The starting design is a nanobody that lies across strands and loops of its target, a Halobacterial output domain-containing protein from the Rhizobium/Agrobacterium group.

Target sequence: MINPREQVISCFNERGSVVTIIKAMRKPDPDAVDEAPLTVIYYTVDGYLVELLPDGNFEIVLTREKLTRAK

Starting nanobody: QVQLVETGGGLVQAGGSLRLSCVASGGTFSRYDMGWFRQAPGKERDFVAGISRIFGYTYYQDSVKGRFTISRDNAKNTVYLQMNSLKPEDTAVYYCKAVNLSYSSGGYTTEVWGRGTLVTVSS

Modelled complex:
């Protein structure tokens, strides 16, 4: 399921529940042509886009819910 | 740049149903996580339901779980919200939201809202 170039990151949402994030090298658009460059993207295991914030924590882009990285 | 237009709002009796539609134009619809939000008078805009682009996984605010269903039709560039068993507390302006990670170089997120559609549920 997770290939060797993907990393799993555990976070907590604002209510203290665990949210698992995948760090992956992907095309920004899965429908894009083959020439599109790969980049680092983050998404929840449920497929929602996640953004790395300047403070090192994360945010679900759709809901703007903050995710705090677990140690 | 994607643009979103919501339709399907109106006045409905408690216990009734409505289906909202959000038609997207001006972009590649399949690239977006999509969601519905609502804003009741005097309150902040709250998340209602979402559907992810990658897996089509749905997520619901607890208060609507089991009553509302989000779905998408990528061929029609449309996301739907089927609202059943409506209650007066569901009264709000409902907004469609689309988000994506766009790259030209360096990458950034885009976030687009519709103009909203009013749903009024009478008791």
């Amino acid at each position: 399921m997770i290939n060797p170039r993907e990393q799993v990151i555990s976070c907590f949402n604002e209510r203290g529940s665990v949210v698992t994030i995948i760090k992956a090298m992907r095309k920004p658009d899965p429908d894009a042509v083959d020439e599109a460059p790969l980049t680092v993207i983050y998404y929840t295991v449920d497929g929602y886009l996640v953004e790395l914030l300047p403070d090192g924590n994360f945010e679900i882009v759709l809901t703007r819910e903050k995710l705090t990285r677990a140690k | 740049q994607v643009q979103l237009v919501e339709t399907g709002g109106g006045l409905v009796q408690a216990g009734g149903s409505l289906r909202l539609s959000c038609v997207a134009s001006g972009g590649t619809f399949s690239r977006y996580d999509m969601g519905w939000f609502r804003q009741a008078p005097g309150k902040e805009r709250d998340f209602v339901a979402g559907i992810s682009r990658i897996f089509g996984y749905t997520y619901y605010q607890d208060s609507v779980k089991g009553r509302f269903t989000i779905s998408r039709d990528n061929a029609k560039n449309t996301v739907y919200l089927q609202m059943n068993s409506l209650k007066p507390e569901d009264t709000a302006v409902y907004y469609c939201k689309a988000v994506n990670l766009s790259y030209s170089s360096g990458g950034y997120t885009t976030e687009v809202w519709g103009r909203g559609t009013l749903v009024t549920v009478s008791s």

Every structure and binding outcome described here is a computed prediction rather than a measurement. Numbering runs sequentially along each chain, not by an antibody scheme, and residues are the nanobody's unless identified as the target's.

CDR1 and CDR2 hydrogen bond to the target's loop from Asp46 to Leu49. Framework residues Phe37 and Phe47 rest on target Leu62 and Thr63, while CDR3 covers target Ile41, Leu49, Val61 and Leu62. Salt bridges link Arg31 to target Asp29 and Glu111 to target Arg64. Each trial mutates the parent sequence, meaning the best design so far.

Ile54 in CDR2 grazes target Gly47, and Tyr103 in CDR3 rests on target Pro28 and Thr39. Does the Ile54Ser, Tyr103Ala variant lose predicted affinity? Yes, a great deal, and no reliable binding pose emerges. Both mutations strip away hydrophobic surface, and either could be responsible.

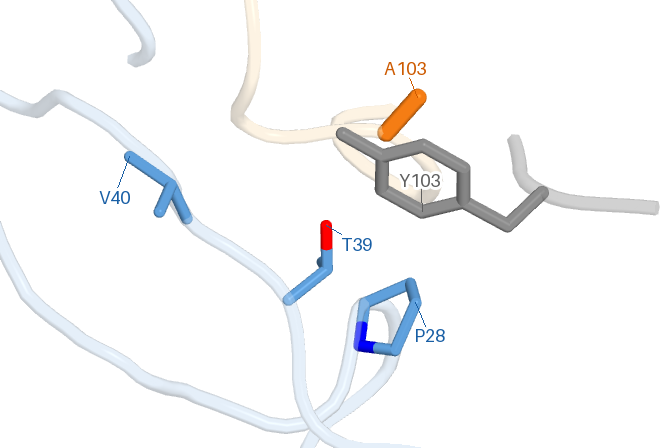
Tyr103Ala overlaid on the parent's pose near target Pro28, Thr39 and Val40, with the old side chain gray, the new one orange and target residues blue. The close-ups each come from a single predicted structure, whose polar contacts are dashed; the description keeps to bonds found in a majority of the models.

Tyr57 in CDR2 touches target Asp46 and makes a backbone hydrogen bond with target Tyr48; Asn100 in CDR3 brushes target Pro28 and Leu49. Are Tyr57Phe and Asn100Asp tolerated without loss of affinity? Yes, predicted affinity is about unchanged. Phe57 keeps both contacts, suggesting that the hydroxyl is dispensable, and Asp100 stays peripheral.

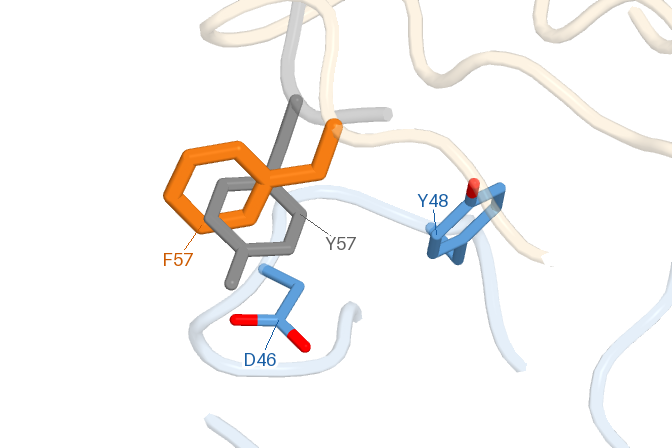
Tyr57Phe beside target Asp46 and Tyr48.

Arg31 in CDR1 pairs with target Asp29, and the backbone of Gly50 in CDR2 hydrogen bonds to target Tyr48. Would Arg31Gln with Gly50Tyr be expected to raise or lower binding? Lower it sharply, leaving no credible complex. Glutamine cannot form the salt bridge, and a ring may not fit where glycine approaches the target so closely.

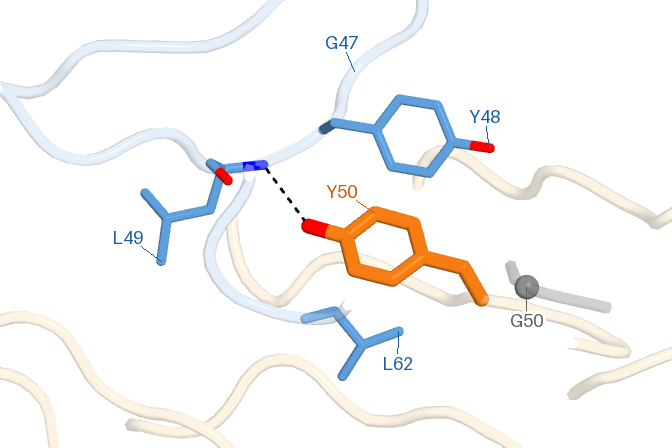
Gly50Tyr with target Gly47, Tyr48, Leu49 and Leu62.

Asp33 in CDR1 lies against target Tyr48 and hydrogen bonds to the target's Leu49 backbone; Tyr59 in CDR2 only skims that Tyr48. Does the Asp33Glu, Tyr59Phe variant lose affinity? Yes, in the prediction. Phe59 gains contact with target Tyr48, Leu62 and Thr63, but Glu33 loses its hydrogen bond, as do Gly50 and Ser52. The longer acid may unsettle this network.

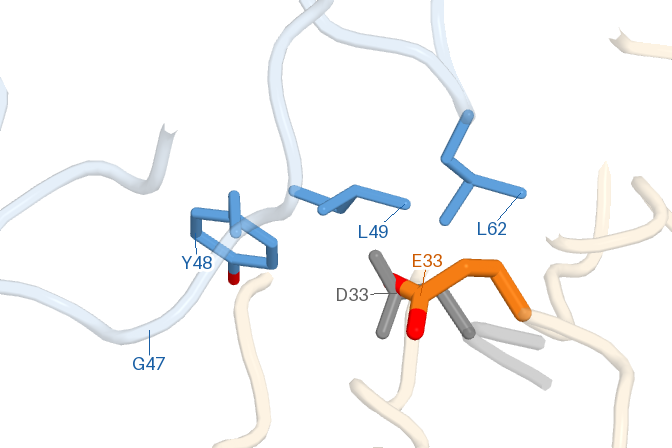
Asp33Glu among target Gly47, Tyr48, Leu49 and Leu62.

Tyr57 sits against target Asp46 and Tyr48, and Tyr59 has only its light touch on the latter. Are Tyr57Glu and Tyr59Trp tolerated? Yes, and predicted affinity even improves, so both enter the parent sequence. Trp59 spreads over target Tyr48, Ile60 and Thr63, and Phe55 reaches target Val45. Glu57 keeps the backbone bond but sits near the like-charged target Asp46, a cost that the larger ring's packing plausibly outweighs.

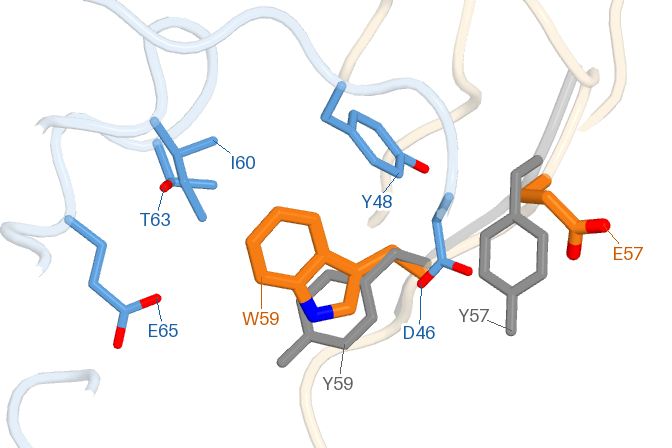
Tyr59Trp and Tyr57Glu with target Asp46, Tyr48, Ile60, Thr63 and Glu65.

In CDR3, Val99 nestles against target Val61 and Leu62, while Asn100 grazes target Leu49. Should Val99Leu with Asn100Ile raise or lower binding? Lower it greatly, by prediction, with no dependable pose. Leucine may overfill a snug site, or the branched isoleucine may distort the loop.

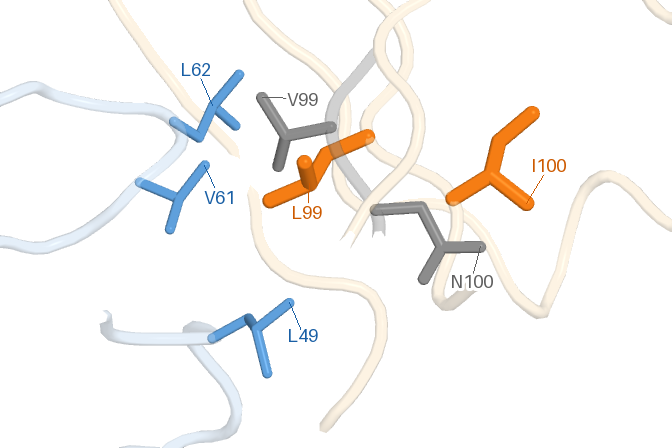
Val99Leu and Asn100Ile near target Leu49, Val61 and Leu62.

Met34 in CDR1 has marginal contact with target Leu62. Does the Met34Ala variant lose affinity? No, it gains predicted affinity and becomes the parent sequence. Ala34 is just as marginal, though Phe55 now meets target Tyr43. Position 34 usually faces a nanobody's core, so the effect may be an indirect shift of the loops.

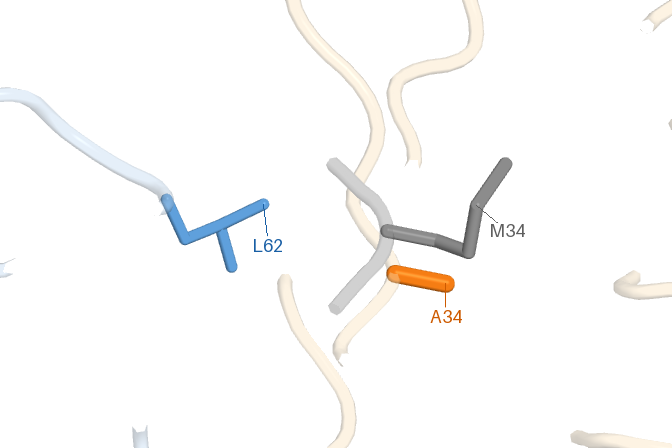
Met34Ala near target Leu62.

Thr58 in CDR2 skims target Tyr48. Lys97 in CDR3 lies against target Leu62 and hydrogen bonds to its backbone, despite the positive target Arg64 nearby. Are Thr58Leu and Lys97Ser tolerated? No, predicted affinity falls. Leu58 adds no contact, and Ser97 hardly reaches target Leu62. Lysine's bond and packing seem worth more than relief from repulsion.

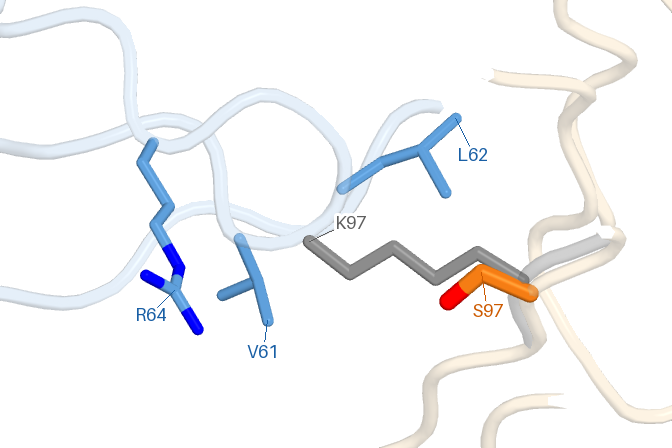
Lys97Ser with target Val61, Leu62 and Arg64.

Ile54 now rests on target Tyr43, and Leu101 in CDR3 on target Pro28, Ile41 and Leu49. Would Ile54Phe with Leu101Ile be expected to raise or lower binding? Lower it, by a wide margin. Phe54 extends to target Gly47 and Leu49, while Ile101 retains only Leu49, and Thr109 loses a hydrogen bond to target Glu51. The bulky ring may be displacing CDR3.

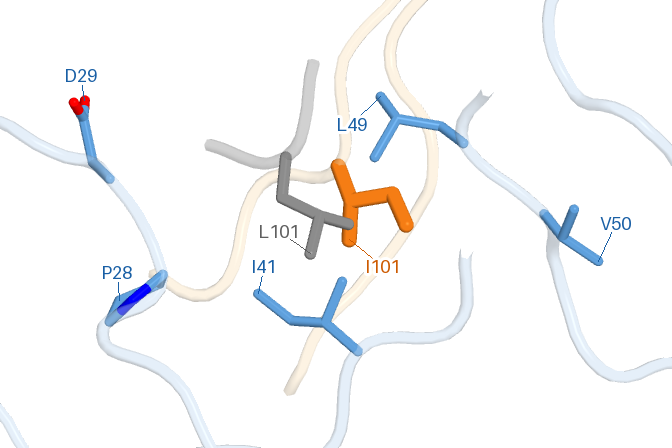
Leu101Ile with target Pro28, Asp29, Ile41, Leu49 and Val50.

In this parent sequence, Arg31 only brushes target Asp31, and Arg53 in CDR2 only brushes target Gly47. Does the Arg31Glu, Arg53His variant lose affinity? Yes, it is modelled as weaker. His53 meets target Leu49, but Glu31 has no lasting contact, and the bond from Thr109 to target Glu51 disappears. Trading positive charge for negative probably suits this acidic target loop poorly.

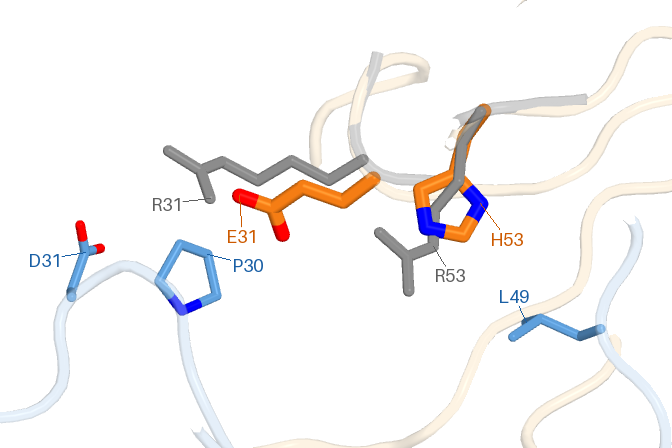
Arg53His and Arg31Glu near target Pro30, Asp31 and Leu49.

Leu101 covers target Pro28, Ile41 and Leu49, and Tyr103 lies along target Pro28, Asp29, Ala36 and Pro37. Are Leu101Ile and Tyr103Val tolerated? Yes, predicted affinity holds about level, and the parent sequence stays. Ile101 keeps target Pro28 and Ile41, while Val103 makes only glancing contact. The tyrosine ring thus appears optional, and the earlier loss with Ile101 more likely involved Phe54.

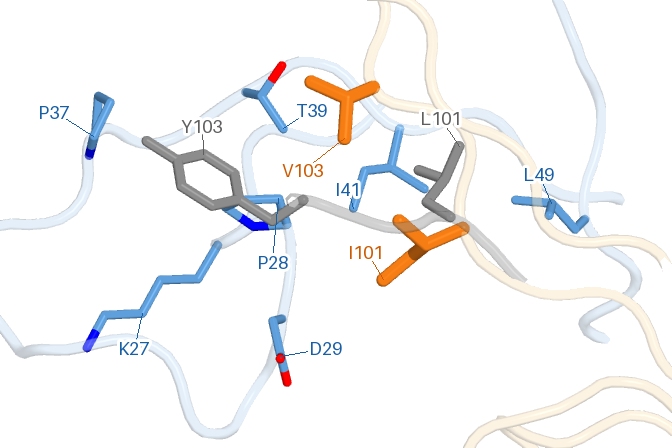
Leu101Ile and Tyr103Val with target Lys27, Pro28, Asp29, Pro37, Thr39, Ile41 and Leu49.

Asn100 grazes target Leu49, while Thr109 in CDR3 hydrogen bonds to target Glu51 and touches target Val61. Would Asn100Arg with Thr109Ile be expected to raise or lower binding? Raise it, most likely, and both are carried forward. Arg100 forms a salt bridge with target Asp29, and Ile109 trades the hydrogen bond for packing across target Leu49, Glu51 and Val61. Lys97 and Glu111 also engage that Val61. Charge pairing and hydrophobic coverage may both contribute.

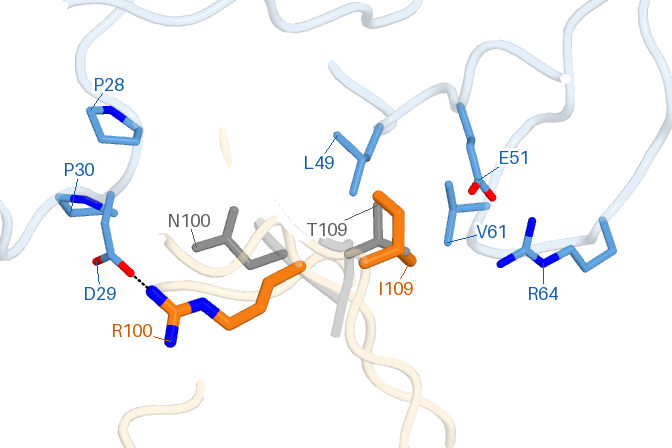
Thr109Ile and Asn100Arg with target Pro28, Asp29, Pro30, Leu49, Glu51, Val61 and Arg64.

Gly35 in CDR1 lies just within reach of target Leu62, and Glu111 in CDR3 touches target Val61 and pairs with target Arg64. Does the Gly35Asn, Glu111Arg variant lose predicted affinity? Yes, severely, with no trustworthy pose. Arginine would repel the former salt-bridge partner, and asparagine may crowd the space glycine leaves open.

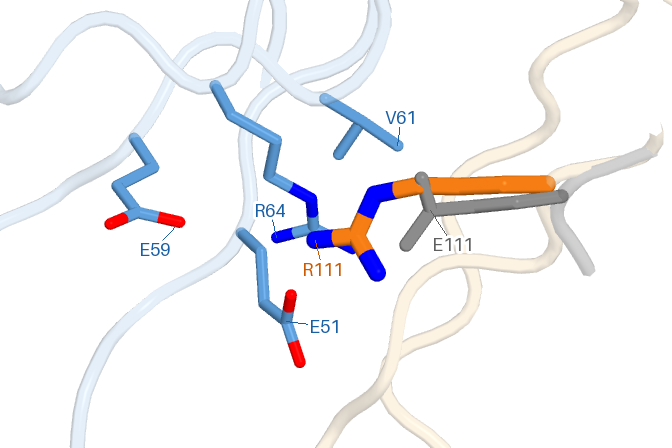
Glu111Arg overlaid on the parent's pose near target Glu51, Glu59, Val61 and Arg64.

Gly50 holds target Tyr48 through a backbone hydrogen bond. Is Gly50His tolerated? No, predicted affinity collapses, and no convincing complex forms. This lone mutation suggests there is no room for a ring here, which would also account for the Gly50Tyr result.

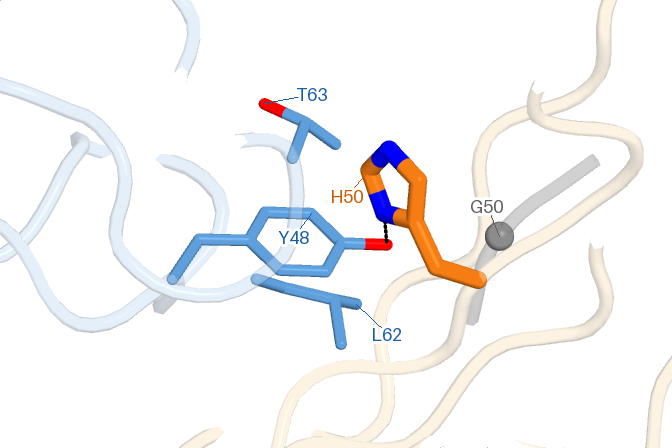
Gly50His with target Tyr48, Leu62 and Thr63.

Ile54 leans on target Tyr43. Would Ile54Lys be expected to raise or lower binding? Neither; binding would likely be unchanged, so the mutation is not kept. Lys54 lies on target Tyr43 and Gly47, though near the positive target Arg26. Its flexible carbon chain probably stands in for isoleucine.

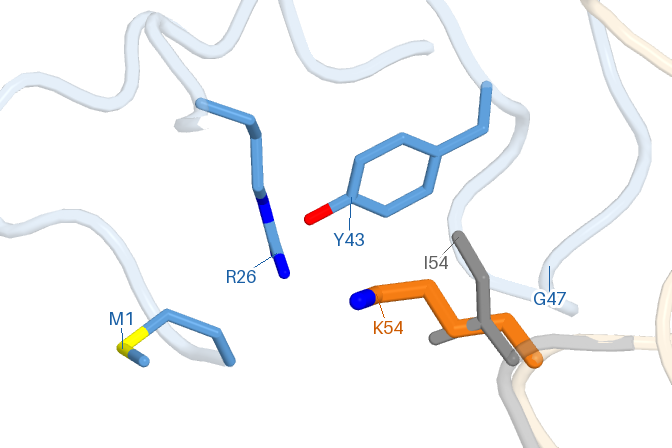
Ile54Lys with target Met1, Arg26, Tyr43 and Gly47.

Gly35 again borders target Leu62, and Glu111 bridges to target Arg64. Does the Gly35Ser, Glu111Lys variant lose predicted affinity? Yes, drastically, and its placement is uncertain. A second loss, even with small serine at 35, points toward the charge reversal, although neither position is tested alone.

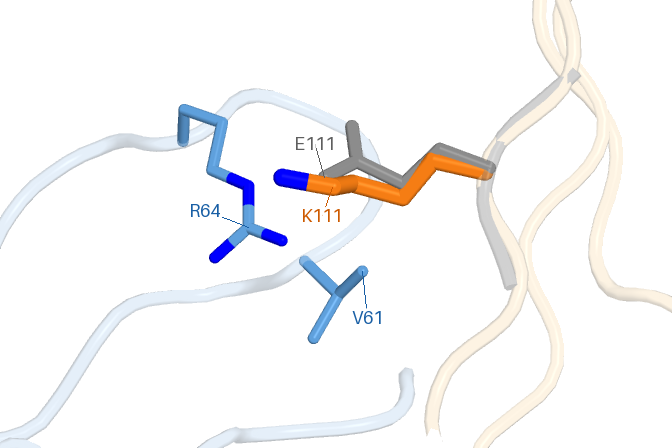
Glu111Lys overlaid on the parent's pose near target Val61 and Arg64.

Glu57 contacts target Asp46 and Tyr48, and Ile109 spans target Leu49, Glu51 and Val61. Are Glu57Tyr and Ile109Gln tolerated? No, predicted affinity drops steeply. Tyr57 keeps the same partners. Gln109 hydrogen bonds to target Glu51 and Arg64 but leaves target Leu49, while Lys97 and Glu111 let go of target Val61. Polar bonds seem a poor substitute for packing here, though Tyr57 may share the blame.

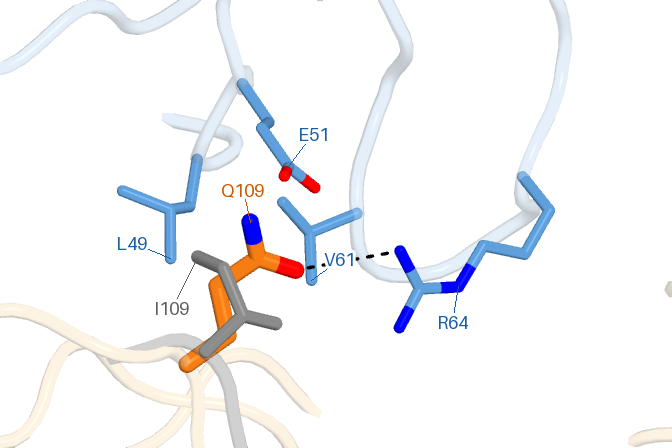
Ile109Gln with target Leu49, Glu51, Val61 and Arg64.

Ile54 contacts target Tyr43, while Ile109 covers target Leu49, Glu51 and Val61. Would Ile54Val with Ile109Leu be expected to raise or lower binding? Lower it, most likely. Leu109 keeps all three partners, but Val54 and Phe55 both lose target Tyr43, and Glu111 loses target Val61. Valine may be too short, or leucine's shape may disturb its neighbors.

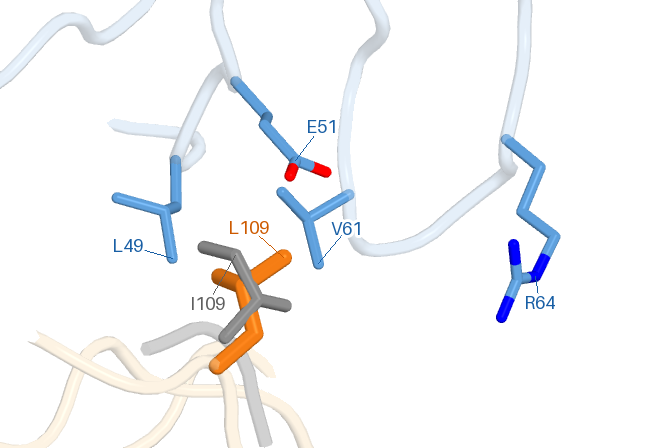
Ile109Leu with target Leu49, Glu51, Val61 and Arg64.

The best design overall carries Met34Ala, Tyr57Glu, Tyr59Trp, Asn100Arg and Thr109Ile. It is predicted to bind far better than the starting design, with moderate confidence in the modelled interface.

Final nanobody: QVQLVETGGGLVQAGGSLRLSCVASGGTFSRYDAGWFRQAPGKERDFVAGISRIFGETWYQDSVKGRFTISRDNAKNTVYLQMNSLKPEDTAVYYCKAVRLSYSSGGYITEVWGRGTLVTVSS

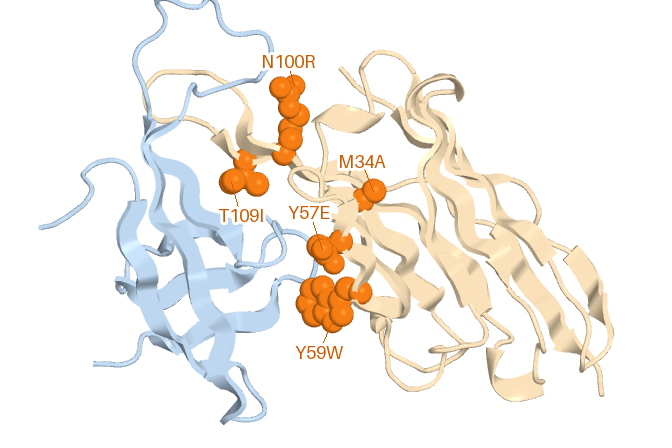
The whole final complex, with the target pale blue, the nanobody pale orange and side chains that differ from the start as orange spheres.

The predictions favor a binder that grips the target's loop from Asp46 to Leu49 through a compact hydrogen-bond network of Asp33, Gly50 and Ser52, with a large aromatic such as Trp59 over target Tyr48. They favor hydrophobic cover for target Ile41, Leu49, Val61 and Leu62 from Val99, Leu101 and Ile109, with Lys97 bonding to the target's backbone. Position 54 appears to need a side chain that reaches target Tyr43 without a ring's bulk, and alanine is preferred to methionine at 34. At the edges, the favored charges are complementary: Arg31 and Arg100 toward target Asp31 and Asp29, and Glu111 toward target Arg64.

The clearest thing to avoid is a ring at 50. On the evidence of paired mutations, the predictions also discourage a positive charge at 111, an acid at 31, glutamine at 109, shortening 54 or 97, and enlarging 33, 35 or 99.